Engineer: A lone tyrosine sits in a loop beside a largely helical site on our target, an ArnR1-like winged helix-turn-helix domain-containing protein from Treponema.

The target sequence is: MTIADFVNEIMELFIKSASRPDDVLLVRDIFNKFSISQGSEKHLNFIKAVETLKSQGYISIEKRAAGLECLVLTTKGFESIKKVKRILCRSKIL

The starting minibinder, of 92 residues, is: GSLKKELLEILEAAASPGGDEEEVLERMRDFMSKVAKDEKLLDESMDIFIKELKKTKSEEAKEFMLDVFAWGFLANGGEEKLMKFLIRLALQ

The two are predicted to dock like this:
Amino acid sequence: MTIADFVNEIMELFIKSASRPDDVLLVRDIFNKFSISQGSEKHLNFIKAVETLKSQGYISIEKRAAGLECLVLTTKGFESIKKVKRILCRSKIL
Amino acid sequence: GSLKKELLEILEAAASPGGDEEEVLERMRDFMSKVAKDEKLLDESMDIFIKELKKTKSEEAKEFMLDVFAWGFLANGGEEKLMKFLIRLALQ
Repeated sequence: MTIADFVNEIMELFIKSASRPDDVLLVRDIFNKFSISQGSEKHLNFIKAVETLKSQGYISIEKRAAGLECLVLTTKGFESIKKVKRILCRSKIL
Repeated sequence: GSLKKELLEILEAAASPGGDEEEVLERMRDFMSKVAKDEKLLDESMDIFIKELKKTKSEEAKEFMLDVFAWGFLANGGEEKLMKFLIRLALQ
């Protein structure tokens, strides 16, 4: 999986879970889903994808209960996935 | 190639006021039936579309161009490919 693949898959996960601002994805669940081993090339590409999404303001990173690391959907991230869902819905009606 | 020219013609028609919208949708369906199974041609088509969308000033034209391109995916069973494309577009 490339950096671009992870960017796409992370945002798709937020879309499929019907996320709103401040909703989260657990990093460990992403590691499990894509079989990411610590220190692997996949791990490095995941880190770079997260930094890309964070630097552009689509997500933030935080630790929640029990110190679990989370990707948090920002308001900007939510507006982007809302546009995707709106276009998909409109296109299926055609 | 001729596929690039064909796509540009369809997008120009989509952006033009007063056009036949059903004809444009049908042309895009037929175009996408030719390219959807070839990942390289599809990637090229996505890049061309994004460039043309950025050049288009009318928001109404942009919305219809996007509807036409999205229909091209859906008419060819490409819902998952459309999702990935729309994410790419949304993160521009």

How do they meet?

Analyst: Every structure and binding outcome here is a computational prediction, and none comes from an assay. The binder's helix 4 lies along the target's C-terminal stretch, from I87 to L94. Its helix 5 covers target N8, M11, E12, I15, V84 and L88, and binder L91, in the following loop, rests against target M11 and that tyrosine, Y58.

Engineer: What does E63S/I87V do to the starting binder?

Analyst: Predicted binding is reduced, so the start remains the baseline. Binder I87, in helix 5, spans target N8, M11, E12, I15 and V84, whereas the shorter valine reaches only N8 and M11. Position 63, in helix 4, grazes target R90 either way. Lost packing is the likely cause, though the substitutions aren't separated.

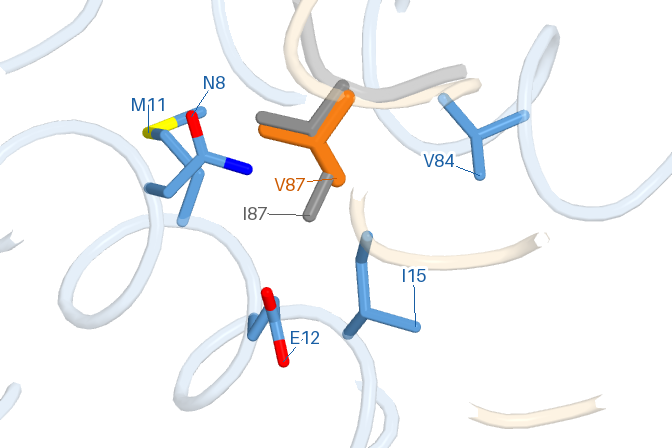
Binder I87V beside target N8, M11, E12, I15 and V84, with the old side chain gray, the new one orange and target residues blue. The close-ups each come from a single predicted structure, whose polar contacts are dashed; the text counts only contacts that most of the models share.

Engineer: How about L74F/K84E?

Analyst: Predicted affinity is lower. In helix 4, phenylalanine meets target S91 and K92 just as leucine does. In helix 5, reversing the charge of K84 removes salt bridges to target E9 and E12 and loosens contact with N8. An acid plausibly suits that acidic patch poorly, but phenylalanine may share the blame.

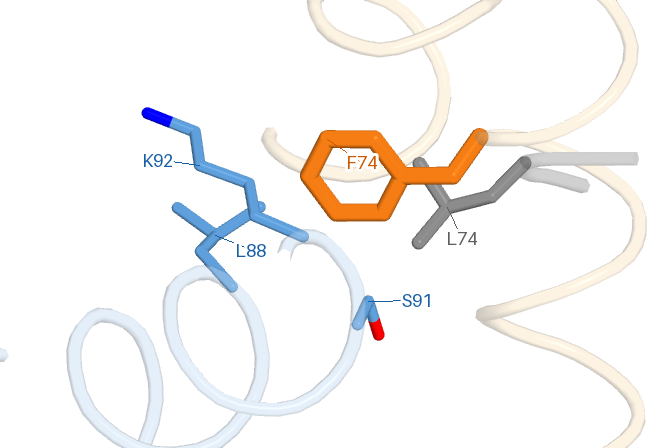
Binder L74F with target L88, S91 and K92.

Engineer: And M83V alone, in helix 5?

Analyst: It is predicted to be about neutral, and the baseline stays. Valine retains methionine's contacts with target E12 and L88 but falls short of I15, which suggests that this position needn't reach so far.

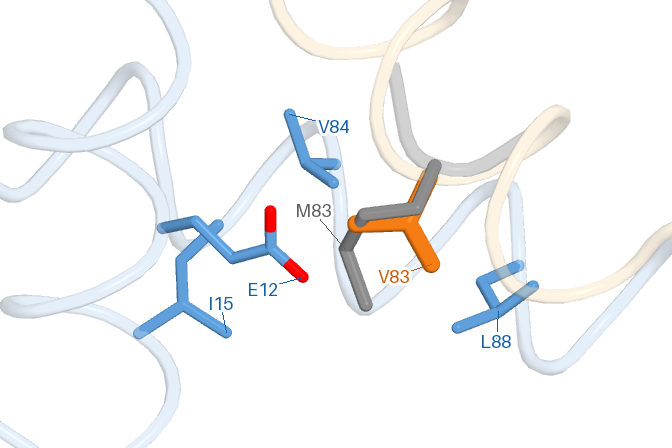
Binder M83V among target E12, I15, V84 and L88.

Engineer: What happens with D67V, in helix 4?

Analyst: The modelled interface improves, and this variant becomes the baseline. Aspartate's salt bridge to target R90 gives way to valine packing against R90 and L94. Arginine has a hydrocarbon stem as well as a charged tip, and covering that stem and a nearby leucine may be worth more than an ion pair that competes with water. Elsewhere, binder E80 no longer sits near the like charge of target E12, while binder K84 loses its bridge to target E9.

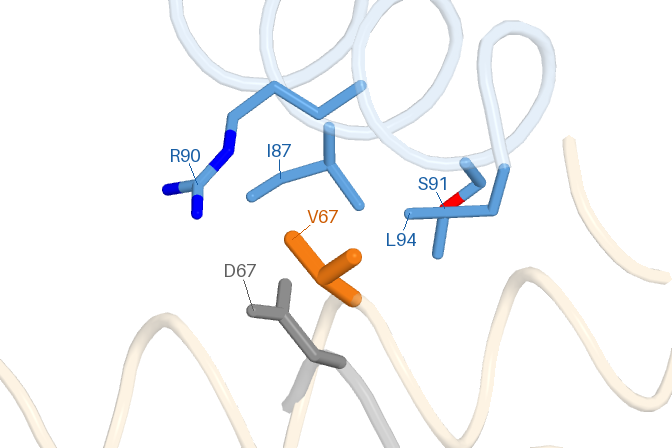
Binder D67V near target I87, R90, S91 and L94.

Engineer: With V67 in place, what about L66V next door?

Analyst: The modelled interaction gets weaker, so leucine stays. Both side chains lie against target I87, and the contacts don't explain the difference. Valine's lower helix propensity is one possibility, although the helix accepts it at 67.

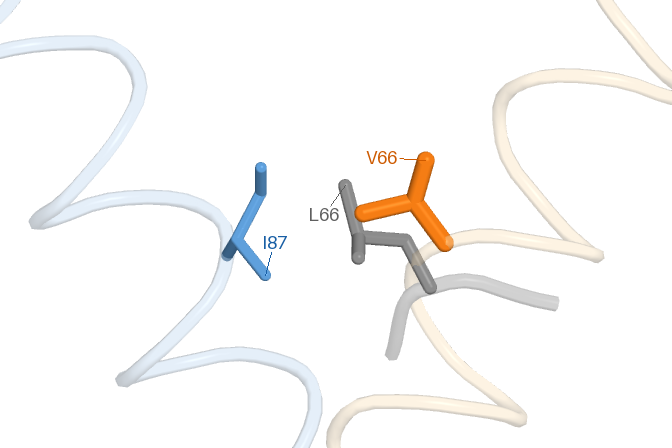
Binder L66V beside target I87.

Engineer: How does E79L/L82R fare in helix 5?

Analyst: Predicted binding is greatly reduced, and the pair is dropped. In the baseline, E79 has no lasting target contact, while L82 rests on target L88. The variant can't be placed reliably, so its contacts are unknown. A charged arginine facing that leucine is a reasonable suspect, without clearing E79L.

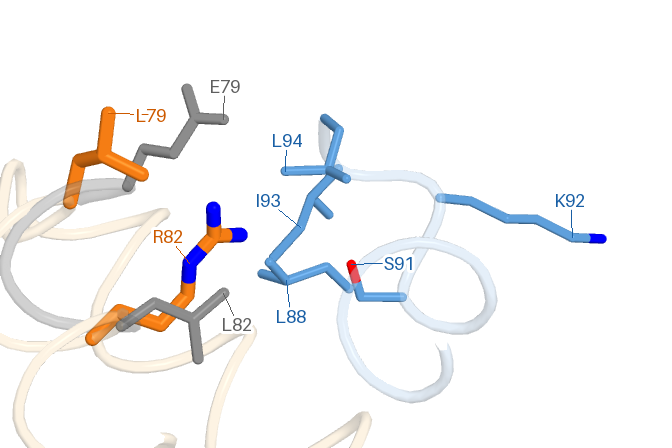
Binder L82R and E79L with target L88, S91, K92, I93 and L94.

Engineer: What comes of K51E/Q92D?

Analyst: Predicted affinity is higher, and both substitutions join the baseline. The contacts offer no explanation: position 51, in helix 3, has no stable contact with the target, and position 92, at the binder's tail, only brushes target Y58 before and after. The added negative charge might complement the target's basic C-terminal stretch from a distance.

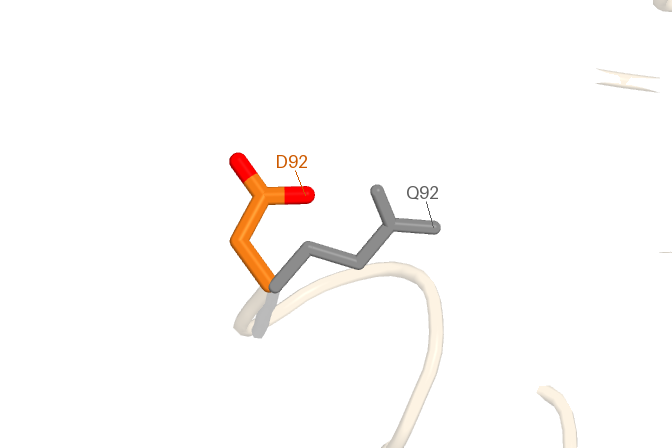
Binder Q92D, with no target residue near enough to draw.

Engineer: And A70L/L91W?

Analyst: That pair is predicted to be strongly deleterious and isn't kept. Binder A70, in helix 4, lightly touches target I87 and S91. Binder L91 nestles against target M11 and Y58, with a backbone hydrogen bond to the latter. No dependable bound arrangement emerges for the variant. Both replacements are bulkier, so either could crowd the interface.

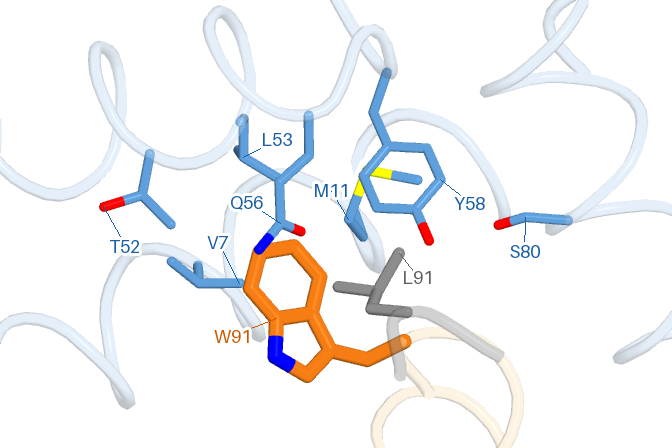
Binder L91W amid target residues including V7, M11, L53, Y58 and S80.

Engineer: What does A90V do, at the end of helix 5?

Analyst: The modelled interface deteriorates, so alanine stays. Alanine contacts target S80, and valine extends that to K83 and V84. Meanwhile binder V67 trades its packing against target S91 for a backbone hydrogen bond. The branched side chain may shift how the binder sits, so touching more residues need not mean fitting better.

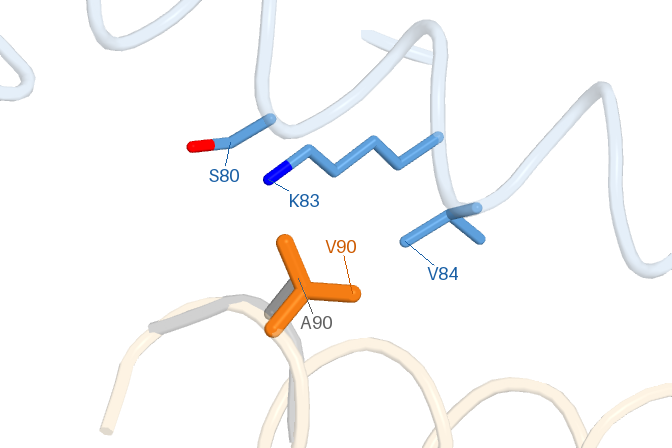
Binder A90V facing target S80, K83 and V84.

Engineer: How about W71H, in helix 4?

Analyst: Predicted binding is improved, and H71 is carried forward. Tryptophan lies against target S91 and L94. Histidine keeps the L94 contact and hydrogen-bonds to the backbone of S91. A compact polar ring seems to suit the end of this target helix, where backbone groups can lack partners, even though binder V67 loses touch with target L94.

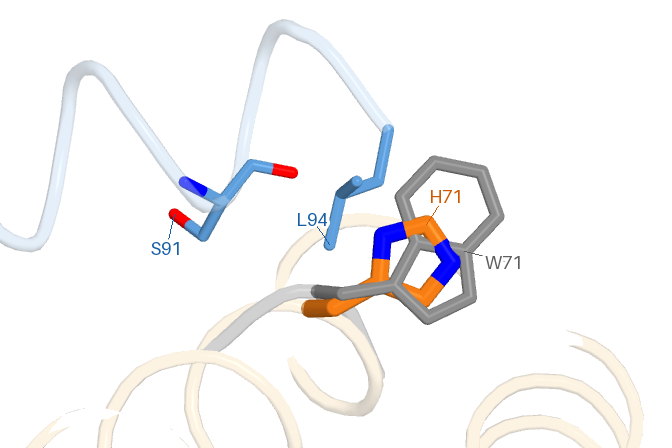
Binder W71H alongside target S91 and L94.

Engineer: What about V67A/L74Q on that same binder helix?

Analyst: The modelled interaction gets much weaker, and the baseline stands. Alanine keeps valine's contact with target R90 but loses S91. Glutamine still lies against target K92 and forms hydrogen bonds to S91 and the K92 backbone, in place of leucine's packing on S91. Binder E63 also comes away from target I87. The new bonds apparently fail to repay the lost nonpolar contact, though neither substitution is isolated.

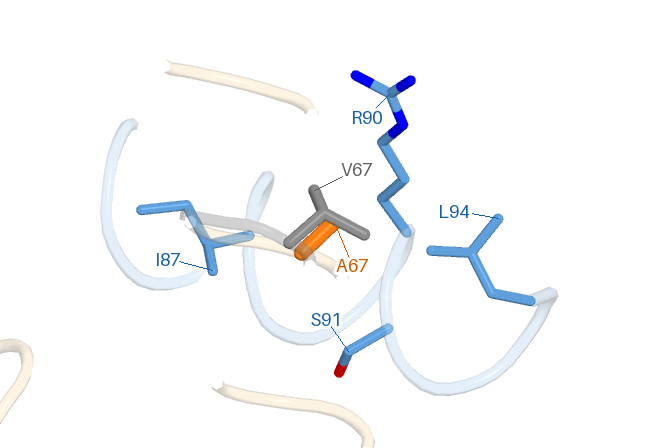
Binder V67A with target I87, R90, S91 and L94.

Engineer: And the binder substitutions L25A/L53I?

Analyst: Together they are predicted to be beneficial, and both enter the baseline. Position 25, in helix 2, touches target L94 as either leucine or alanine, while position 53, in helix 3, makes no persistent target contact. What changes is that binder F64 now meets target L94. The pair may let the binder repack around that terminal leucine.

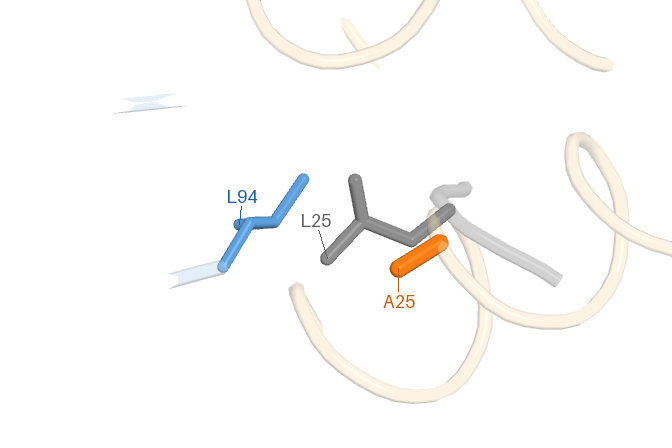
Binder L25A next to target L94.

Engineer: What is the result of L74I/I87V?

Analyst: Predicted affinity is lower, so neither is adopted. Isoleucine at 74 leaves target S91 and K92 and merely skims L88. Valine at 87 again loses target E12 and I15, and binder H71 slips off target L94. A new salt bridge from binder E59 to target K83 evidently doesn't compensate. Both variants containing I87V point toward isoleucine, though each carries another substitution.

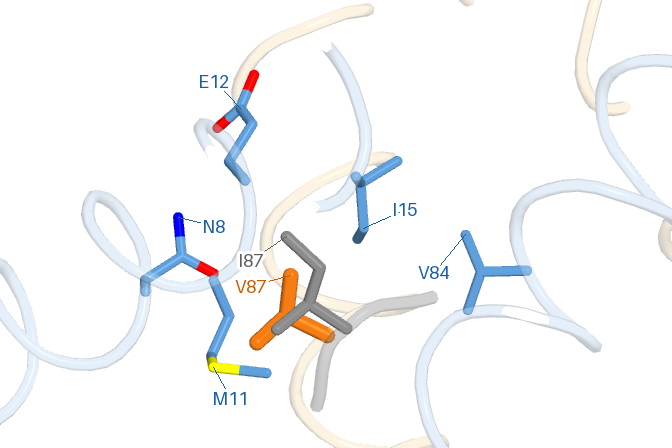
Binder I87V among target N8, M11, E12, I15 and V84.

Engineer: How does L74N/L91F compare?

Analyst: Predicted binding is reduced, leaving the baseline as it is. Phenylalanine adds target L53 and S80 to leucine's M11 and Y58. Asparagine hydrogen-bonds to target S91 but gives up the packing against S91 and K92, and binder F64, V67 and A90 all lose contacts. As with glutamine, a polar group at 74 may be a poor trade, or the larger ring at 91 may displace its neighbours.

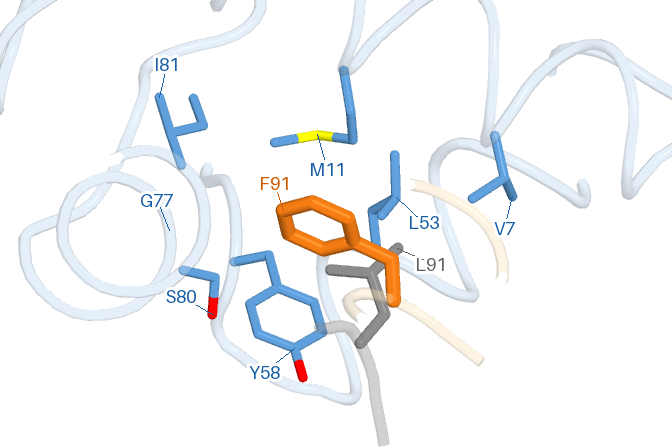
Binder L91F with target residues including V7, M11, L53, Y58 and S80.

Engineer: What about A70M/L91Y?

Analyst: The modelled interface deteriorates sharply, and the variant is set aside. Methionine presses against target I87, which alanine only grazes. Tyrosine keeps target M11 and Y58 and adds packing and a hydrogen bond with S80. However, binder E63 loses target R86 and I87, binder A25 loses target L94, and binder E80 approaches the like charge of target E12. Enlarging both positions again appears to disturb the wider fit.

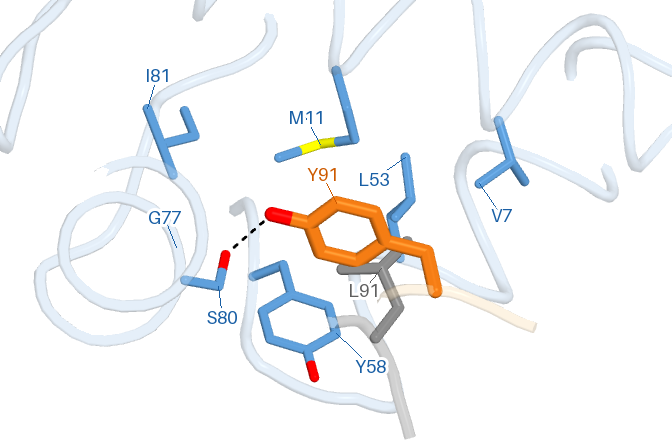
Binder L91Y near target residues including M11, L53, Y58 and S80.

Engineer: And L91E by itself?

Analyst: Predicted affinity is far lower, so leucine remains. Glutamate loses the packing against target M11 and Y58, leaving only glancing contact with V7 and Y58. This variant does isolate position 91. The target surface here is largely hydrophobic, and probably offers a carboxylate little in return for shedding its water.

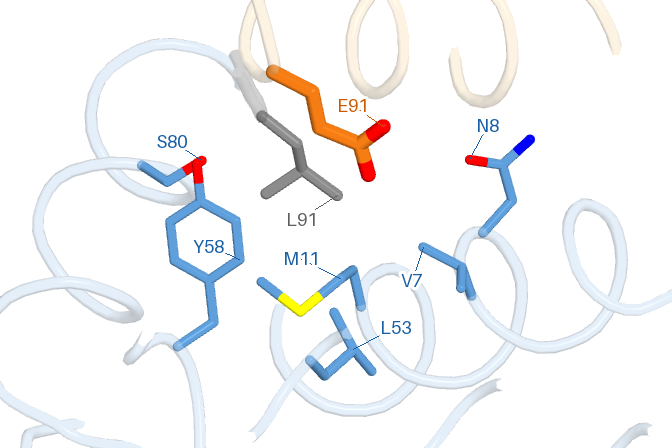
Binder L91E beside target V7, N8, M11, L53, Y58 and S80.

Engineer: What does A70P do?

Analyst: It is predicted to be highly deleterious and isn't retained. Proline makes fuller contact with target I87 than alanine does, but binder E63 loses that same residue and binder V67 loses target S91. Proline lacks the amide hydrogen that a helix needs, so it probably distorts helix 4.

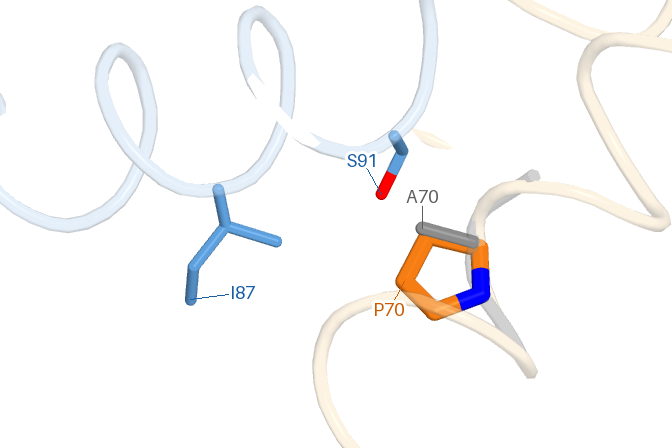
Binder A70P with target I87 and S91.

Engineer: How does M83Y/L91I turn out?

Analyst: The modelled interaction gets weaker, and the baseline holds. Tyrosine at 83 keeps target E12 and L88 but exchanges I15 for K16. Isoleucine at 91 adds target V7 and L53, while binder A90 leaves target S80 and gains a backbone hydrogen bond to Y58. Losing I15 is an unlikely explanation alone, since M83V does so at no clear cost. The contacts leave the cause open.

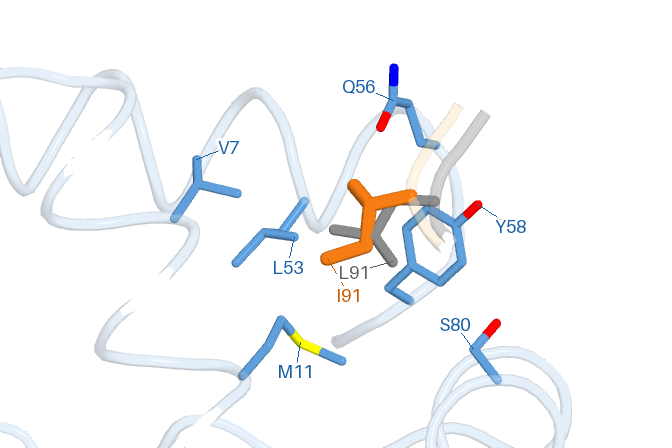
Binder L91I among target V7, M11, L53, Q56, Y58 and S80.

Engineer: And E21L/L91I?

Analyst: Predicted binding is reduced, and neither substitution is kept. In helix 2, leucine settles against target L94, which glutamate hardly reaches, and isoleucine at 91 adds target L53. Despite some other gains, binder F64, V67 and M83 lose their packing with target L94, S91 and L88, respectively. Both L91I variants hint that leucine's shape fits better, but neither isolates it.

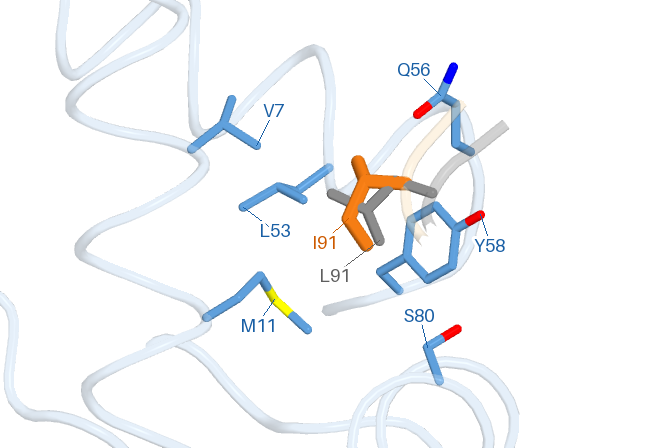
Binder L91I with target V7, M11, L53, Q56, Y58 and S80.

Engineer: Which design is best overall?

Analyst: The one carrying L25A/K51E/L53I/D67V/W71H/Q92D. Its predicted binding is greatly improved over the start, and its interface is modelled with confidence.

Its sequence is: GSLKKELLEILEAAASPGGDEEEVAERMRDFMSKVAKDEKLLDESMDIFIEEIKKTKSEEAKEFMLVVFAHGFLANGGEEKLMKFLIRLALD

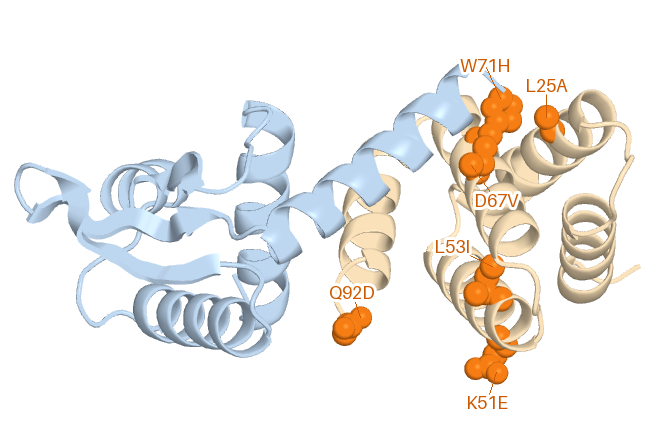
The whole final complex, with the target pale blue, the binder pale orange and side chains that differ from the start as orange spheres.

Engineer: So what does this target want from a binder?

Analyst: The predictions favor mostly nonpolar side chains of moderate size on two intact helices. Along helix 4, that means leucine at 66 against target I87, valine over aspartate at 67 against target R90, and leucine at 74 against target S91 and K92. Polar groups have specific places: histidine at 71 bonds to the backbone of target S91, and glutamate at 63 pairs with target R86 and R90. Binder A25, F64 and H71 gather around target L94.

Along helix 5, binder L82 and L86 cover target L88, and position 83 accepts methionine or valine. Paired substitutions suggest keeping isoleucine at 87, to span target N8, M11, E12 and I15, and lysine at 84, near the target's acidic patch. Alanine is favored over valine at 90, followed by leucine at 91 against target M11 and Y58.

The predictions disfavor an acid at 91, proline at 70 and valine at 66. With less certainty about the individual substitutions, they also argue against arginine at 82, polar amides at 74, and enlarging 70 and 91 together. Above all, they favor keeping the packing along both helices over adding a local contact that unsettles it.